# Tuning a nanobody against the loops of a pentapeptide repeat protein

A lone tyrosine stands out among the loops of this target, a pentapeptide repeat protein from the Terrabacteria group. It shares the binding site with phenylalanines, leucines, several charged residues and stretches of accessible backbone. All structures and binding effects described here are computed, not measured.

Target sequence: MGKNLKTSDFRGANFRGAYLIAADLRDSDFRMAEMIGADMRDADVRGADFSNSLFLTQVQINAAKGDSKTKLPPGIKHPLHWS

Starting nanobody: QVKLQESGGGLVQPGESLTLSCAVSVRFGRILRMGWYRQAPGKQREMVASITSGGYTKYLDSVKGRFTVSRDNTKNTVKLQMNSLKPEDTAIYYCNAILDLEGVPVEYWGQGTQVTVSS

Backbone model:
């Protein structure tokens, strides 16, 4: 079951190793959240805020579905397949 | 099995205080966020206060300064201190938690506890 977690406050939460495959994360706040090892394949991260999230990788973001409103930590680029 | 158990509701006079408590019984998992919602008769359920596992809090504007959410990271318990209660705060208060169970985030709800502030 793809979980509807949109518009949630997750600041500082521990998502290490979480199964976020195809999850609806739109407009959720992941600032300071630990993202190491989270599986973000096909997760909808449009409008989500990953500023200052911890251990987020380019590979995780490339596998997700975001947009120009998605905020990312320094060193992680918006993938070209995002609009 | 996950169980959320609320306690602390009741009938009070305006200006009085109540403390709501919610215990989360979980054996294997991590709490990502806990909080409190309320529903008054004829109204939609609304978020009152939440606290993330990282300690970040968020409040409904009408309760800021009067209500305080807190949790004990070691006891899987969230509390809502409600000061300066008003008749408008009358509602069923529901404990809410988002838990990571074996890697899968899932949202859980308690059965609710009635808070009544007499007019």
């Amino acid at each position: 079951m793809g979980k509807n977690l949109k518009t949630s406050d997750f600041r500082g939460a521990n998502f290490r190793g979480a199964y976020l495959i195809a999850a609806d994360l739109r407009d959720s706040d992941f600032r300071m959240a630990e993202m190491i090892g989270a599986d973000m394949r096909d997760a909808d991260v449009r409008g989500a805020d990953f500023s200052n999230s911890l251990f987020l990788t380019q590979v995780q973001i490339n596998a997700a579905k975001g947009d120009s409103k998605t905020k990312l930590p320094p060193g992680i680029k918006h993938p070209l397949h995002w609009s | 099995q996950v169980k959320l158990q609320e306690s602390g509701g009741g009938l009070v006079q305006p200006g009085e205080s109540l403390t709501l408590s919610c215990a989360v019984s979980v054996r294997f998992g991590r709490i990502l966020r806990m909080g409190w919602y309320r529903q008054a008769p004829g109204k939609q359920r609304e978020m009152v206060a939440s606290i993330t596992s990282g300690g970040y809090t968020k409040y409904l504007d009408s309760v800021k300064g009067r209500f305080t959410v807190s949790r004990d990271n070691t006891k899987n318990t969230v509390k809502l201190q409600m000061n300066s209660l008003k008749p408008e705060d009358t509602a069923i208060y529901y404990c809410n938690a988002i838990l990571d169970l074996e890697g899968v985030p899932v949202e859980y709800w308690g059965q609710g506890t009635q808070v009544t502030v007499s007019s």

Numbering is sequential along each chain and follows no antibody scheme. Initially, the binder's CDR1 meets target Ala13 through Arg16, CDR2 covers target Asp9 through Gly12 plus Met32, and CDR3 reaches target Leu5, Phe10, Tyr19 and Leu20. All mutations are in the binder, and each variant is built on and compared with the best design so far.

## Around the target's phenylalanines

Ile98Lys, in CDR3, is predicted to strongly disfavor complex formation. The isoleucine rests against target Leu5 and Phe10, whereas the lysine variant cannot be placed reliably. Burying a charge among those nonpolar side chains is probably costly.

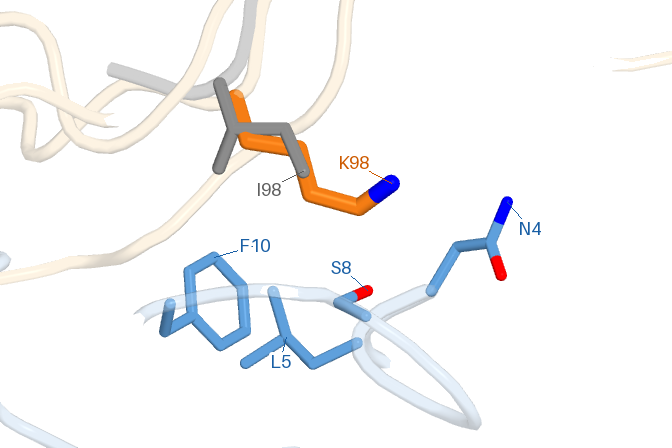
Ile98Lys near target Leu5 and Phe10, with the old side chain gray, the new one orange and target residues blue. The close-ups each come from a single predicted structure, whose polar contacts are dashed; the text goes by what most predictions agree on, which may be fewer bonds.

The Leu32Val variant is expected to bind about equally well. This CDR1 residue trades target Ala13 for Phe10 while keeping Phe15, and binder Ser53 and Gly54 gain hydrogen bonds to the target backbone. A smaller hydrophobe seems tolerated, but the leucine stays.

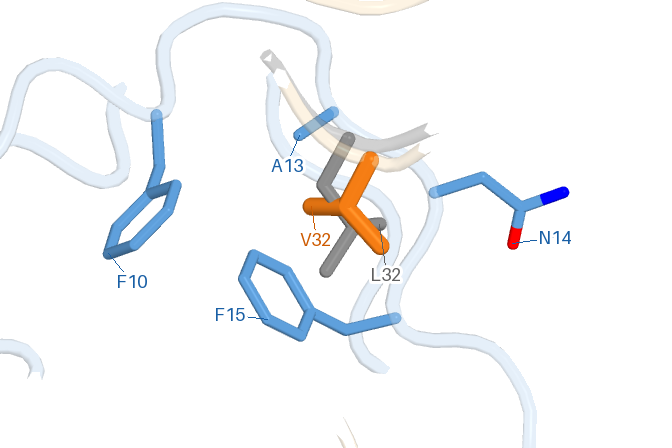
Leu32Val beside target Phe10, Ala13 and Phe15.

## CDR2 and the Arg11 loop of the target

Gly54His is modelled as unfavorable for binding. The glycine only grazes target Arg11, Gly12 and Ala13, while histidine settles against Gly12. That added contact does not explain the loss.

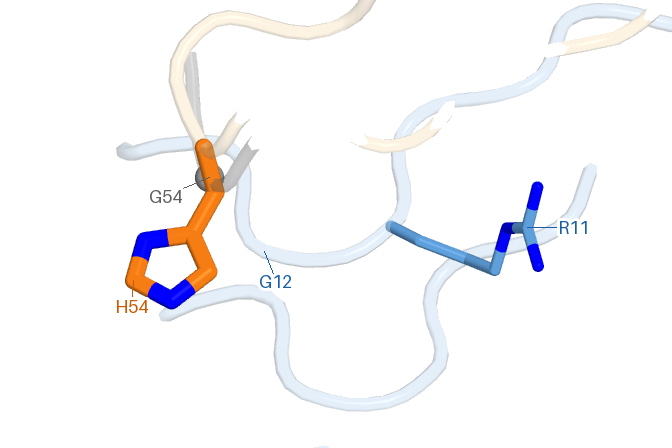
Gly54His beside target Arg11 and Gly12.

Carrying Tyr56Asn, the nanobody is predicted to be a much weaker binder. The tyrosine lies against target Arg11, Gly12 and Met32, and with asparagine no dependable arrangement emerges. A short amide presumably cannot replace the ring's broad surface.

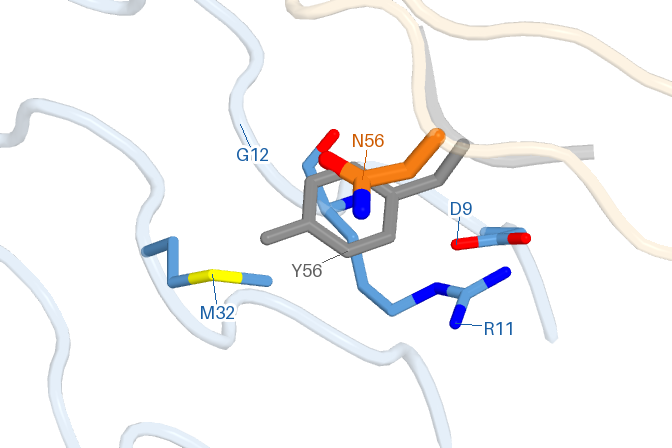
Tyr56Asn with target Arg11, Gly12 and Met32.

The modelled interface after Tyr56Trp/Glu102Arg is less stable. Tryptophan keeps target Arg11 but loses Gly12 and Met32, while CDR3 position 102 merely brushes target Tyr19 either way. The larger ring may fit poorly, though the charge reversal could also contribute.

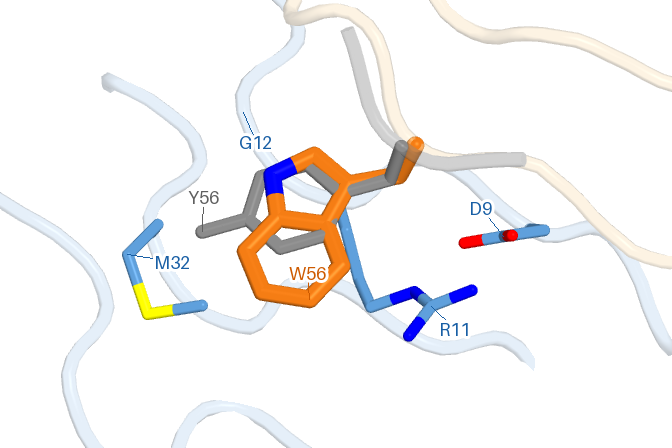
Tyr56Trp with target Arg11, Gly12 and Met32.

Gly54Leu/Asp100Thr is predicted to favor complex formation, and it replaces the start as the best design so far. Leucine picks up target Gly12 as binder Tyr56 lets go of it. In CDR3, the aspartate skims target Asn14 and Ala18, and threonine makes no lasting contact. Removing a poorly paired charge may help, but neither mutation is isolated.

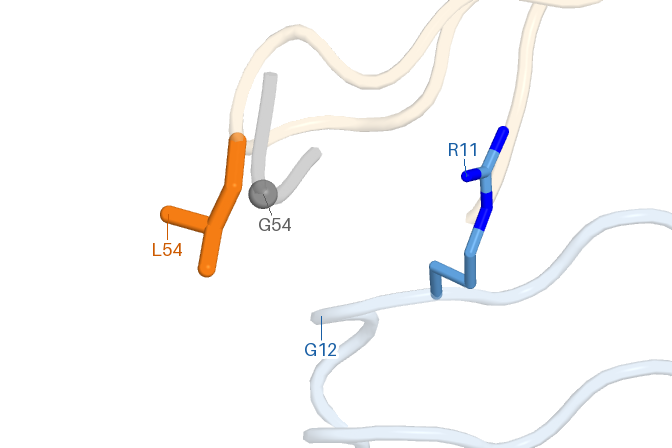
Gly54Leu beside target Arg11 and Gly12.

The Arg33Lys/Thr52Pro variant binds about equally in the prediction and is not kept. Either residue at CDR1 position 33 touches target Phe10. Proline retains threonine's packing against target Asp9, Phe10 and Arg11 but loses its hydrogen bond to the Arg11 backbone. Binder Ser53 now bonds to that backbone and binder Ser50 to target Asp9, which may compensate.

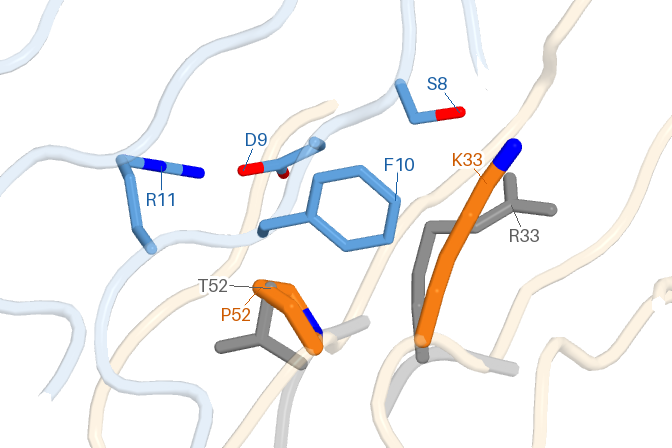
Thr52Pro and Arg33Lys near target Asp9, Phe10 and Arg11.

## The CDR2 and CDR3 flanks

Leu54Ile/Gly103Asp is computed to be neutral for binding. Isoleucine adds target Arg11 to the Gly12 contact. Aspartate keeps glycine's backbone hydrogen bond with target Tyr19 and leans on Gly17 and Tyr19. Binder Thr52 loses target Phe10, however, perhaps offsetting these gains, and the pair is set aside.

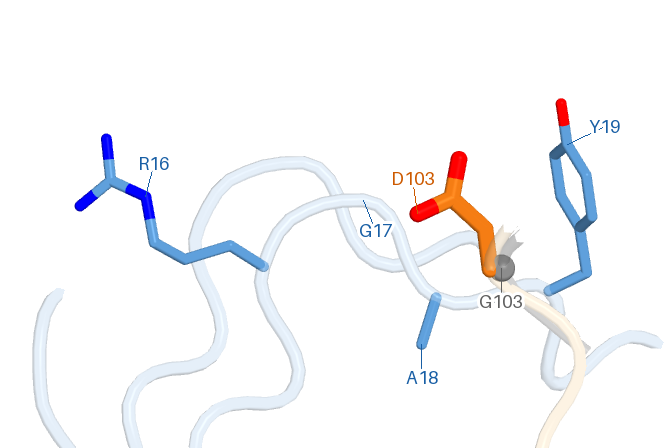
Gly103Asp beside target Gly17 and Tyr19.

With Thr52Arg, the nanobody is expected to be a far weaker binder. Threonine fits against target Asp9, Phe10 and Arg11 and bonds to the backbone there, while the arginine variant has no trustworthy placement. A long cation next to target Arg11 could suffer both crowding and repulsion.

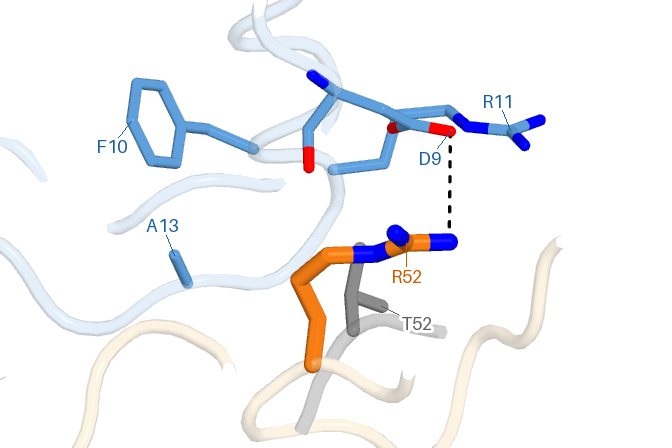
Thr52Arg near target Asp9, Phe10 and Arg11.

After Val104Ile, the predicted interface is about as stable as before. Both side chains lie against target Tyr19, so the extra carbon finds no new partner, and valine remains.

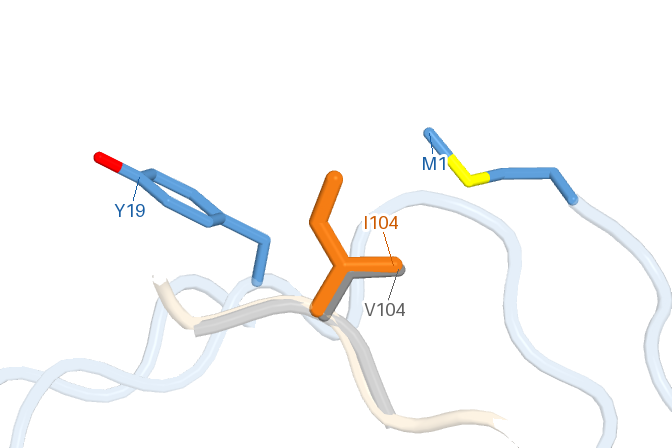
Val104Ile with target Met1 and Tyr19.

Leu54Gly/Gly103Tyr is expected to favor complex formation and becomes the best design so far. The new tyrosine covers target Gly17 and Tyr19 while preserving the backbone hydrogen bond. Restoring glycine gives up leucine's hold on target Gly12, which binder Tyr56 regains. The benefit could come from either flank or both.

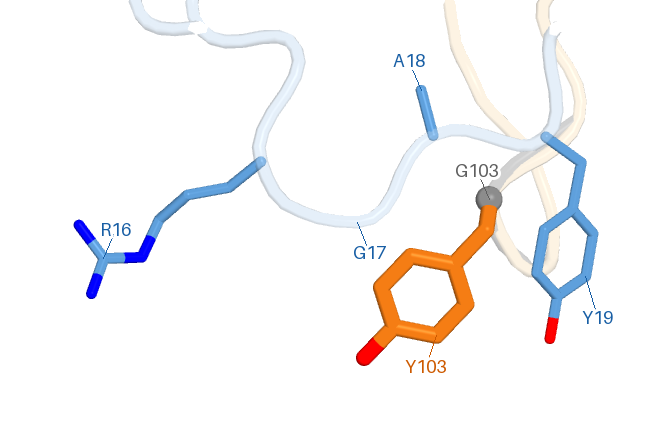
Gly103Tyr beside target Arg16 through Tyr19.

The Tyr56Lys/Tyr103Phe variant is predicted to bind far worse. Phenylalanine reproduces the tyrosine's contacts, whereas lysine keeps target Arg11 and Met32 but loses Gly12. Replacing a ring with a positive charge beside an arginine is the likelier cause, although the missing hydroxyl at binder position 103 cannot be excluded.

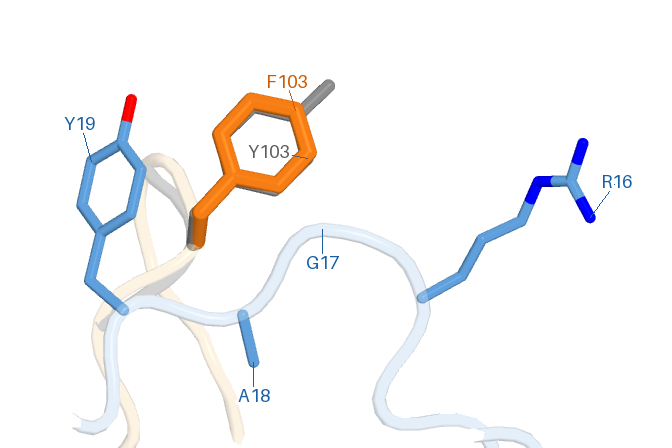
Tyr103Phe beside target Arg16 through Tyr19.

## The target's leucine patch

Leu32Lys/Pro105Asn is modelled as highly unfavorable for binding. In the best design so far, the leucine touches target Phe10, Ala13 and Phe15, and the CDR3 proline touches target Leu5 and Leu20. The variant finds no convincing bound position, plausibly because two polar groups now face hydrophobic surface.

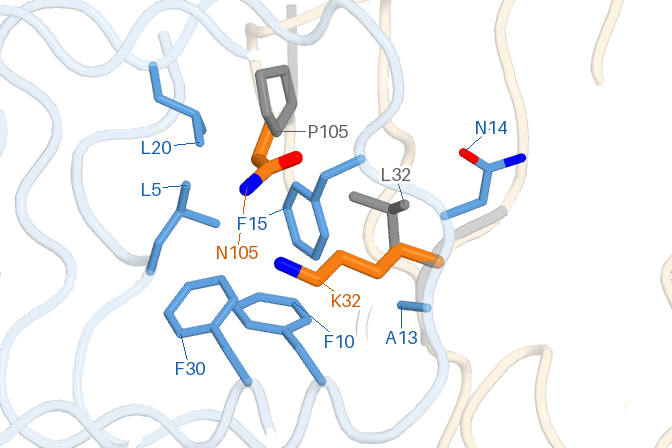
Pro105Asn and Leu32Lys laid onto the earlier design's pose, near target Leu5, Phe10, Phe15 and Leu20.

Carrying Pro105Ile, the nanobody is predicted to be a stronger binder, and the mutation is kept. Isoleucine holds target Leu5 and Leu20 and also reaches Phe15 and Ala18, while binder Tyr103 gains target Arg16. The branched side chain seems to fill this nonpolar patch more fully than proline's compact ring.

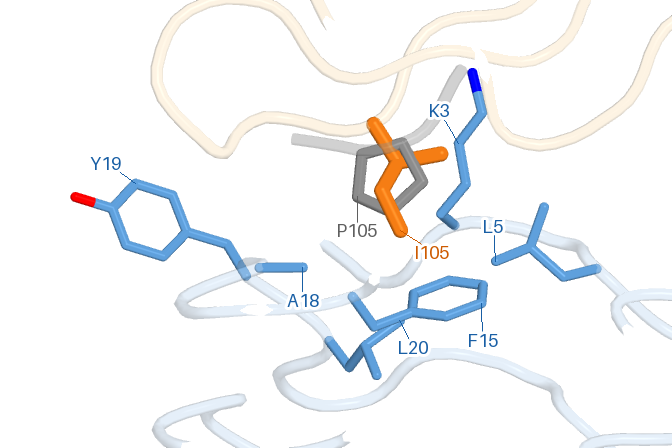
Pro105Ile among target Leu5, Phe15, Ala18 and Leu20.

## Along the target backbone

The computed interface after Arg30Asn/Thr57Gln is about equally stable, so neither mutation is adopted. In CDR1, asparagine keeps the hydrogen bond to the target Asn14 backbone but loses arginine's packing there and its bond to target Arg16. Binder position 57 bonds to target Arg11 through its own backbone, which either residue can supply.

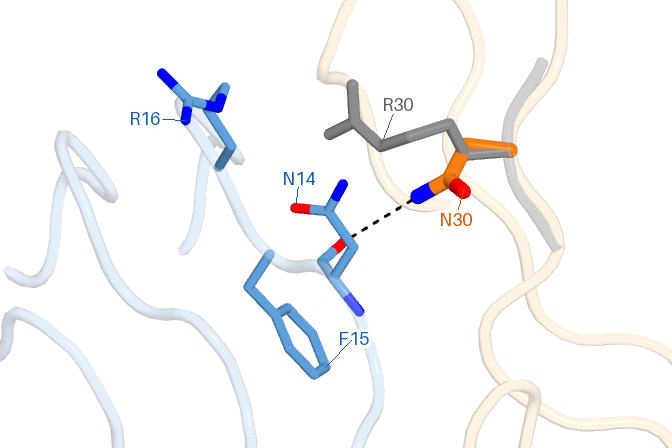
Arg30Asn near target Asn14, Phe15 and Arg16.

Thr100Asp/Tyr103Gly is predicted to disfavor complex formation. Glycine keeps the backbone bond with target Tyr19 but gives up packing against Arg16, Gly17 and Tyr19, and binder Ile105 loses target Leu20. Aspartate, like threonine, hardly reaches the target. This double reversion suggests that at least one of the two earlier mutations is still useful.

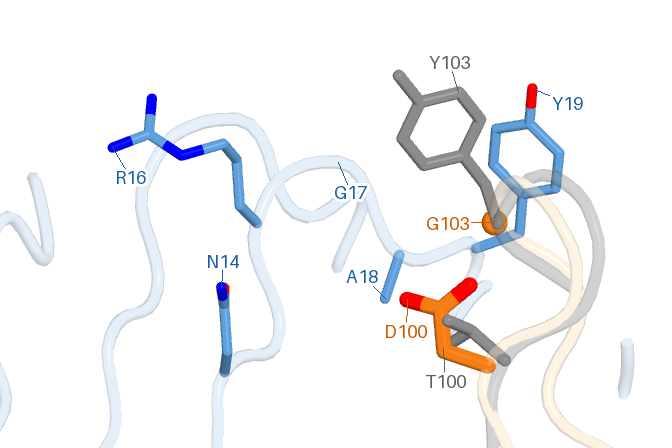
Tyr103Gly and Thr100Asp near target Asn14 and Arg16 through Tyr19.

The Thr52Val variant is expected to bind far worse. Valine has nearly the same shape and still meets target Asp9, Phe10 and Arg11, but it lacks the hydroxyl that bonds to the Arg11 backbone. Binder Tyr56 also loses target Gly12. The hydrogen bond therefore looks important: the earlier proline variant gains substitutes from nearby serines, and this one gains none.

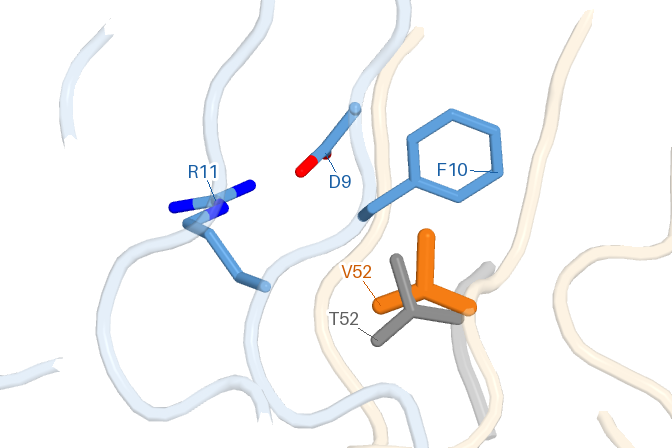
Thr52Val beside target Asp9, Phe10 and Arg11.

Thr100Phe/Tyr103Ser is computed to be very unfavorable for binding. Phenylalanine presses against target Gly17 and Ala18, where threonine makes little contact, while serine retains only the backbone bond with target Tyr19. Binder Val104 loses that tyrosine too. Uncovering it may be the main cost, though the bulky phenylalanine could also displace the loop.

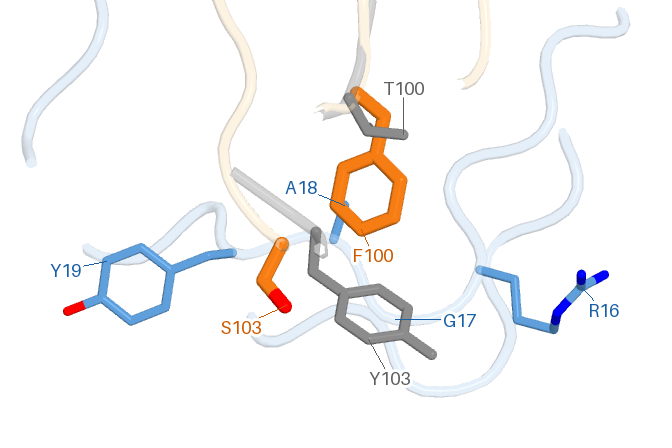
Tyr103Ser and Thr100Phe near target Gly17, Ala18 and Tyr19.

With Thr100Ile/Tyr103Leu, predicted binding is about the same as for the best design so far, which stays in place. Isoleucine gains packing against target Phe15 and Ala18. Leucine loses target Arg16 but keeps Gly17, Tyr19 and the backbone bond. An aromatic ring thus seems dispensable at binder position 103, at least alongside this isoleucine.

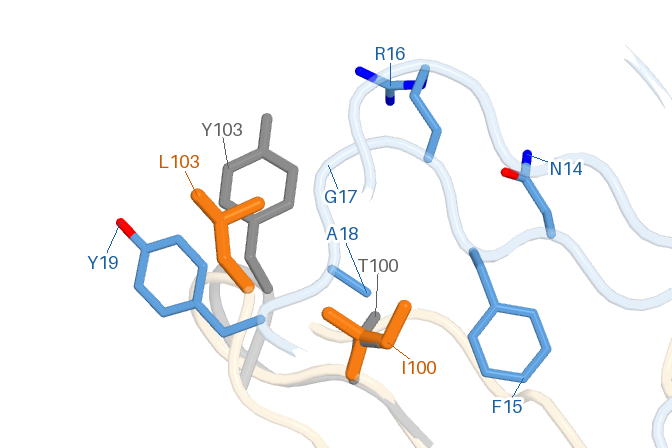
Tyr103Leu and Thr100Ile near target Phe15, Gly17, Ala18 and Tyr19.

## The whole interface

The best design overall carries Asp100Thr/Gly103Tyr/Pro105Ile, all in CDR3. It is predicted to bind far better than the start, and its interface is modelled with confidence.

Final nanobody: QVKLQESGGGLVQPGESLTLSCAVSVRFGRILRMGWYRQAPGKQREMVASITSGGYTKYLDSVKGRFTVSRDNTKNTVKLQMNSLKPEDTAIYYCNAILTLEYVIVEYWGQGTQVTVSS

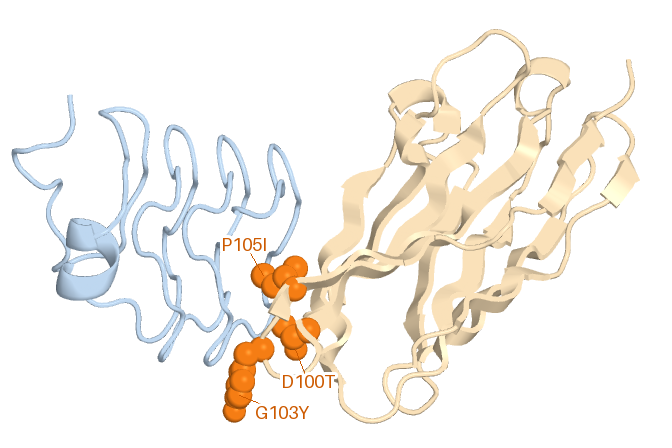
The final complex, with the target pale blue, the binder pale orange and side chains that differ from the start as orange spheres.

The predictions favor a binder that covers target Leu5, Phe10, Phe15 and Leu20 with aliphatic side chains: leucine or valine at position 32 and isoleucine at 98 and 105. In CDR2, they favor threonine at 52, bonding to the target Arg11 backbone, and tyrosine at 56, lying over target Arg11 and Gly12. Glycine suffices at binder position 54.

Around target Tyr19, the preferred binder combines a backbone hydrogen bond from position 103 with a sizeable side chain there, such as tyrosine, and valine or isoleucine at 104. Threonine or isoleucine appears suitable at 100, although the evidence for both 100 and 103 comes only from paired mutations.

The predictions argue against charged or polar residues over the hydrophobic patch, histidine at binder position 54, and replacing binder Tyr56. At binder position 52, they discourage both a long charged side chain and losing the hydrogen bond with nothing to take its place.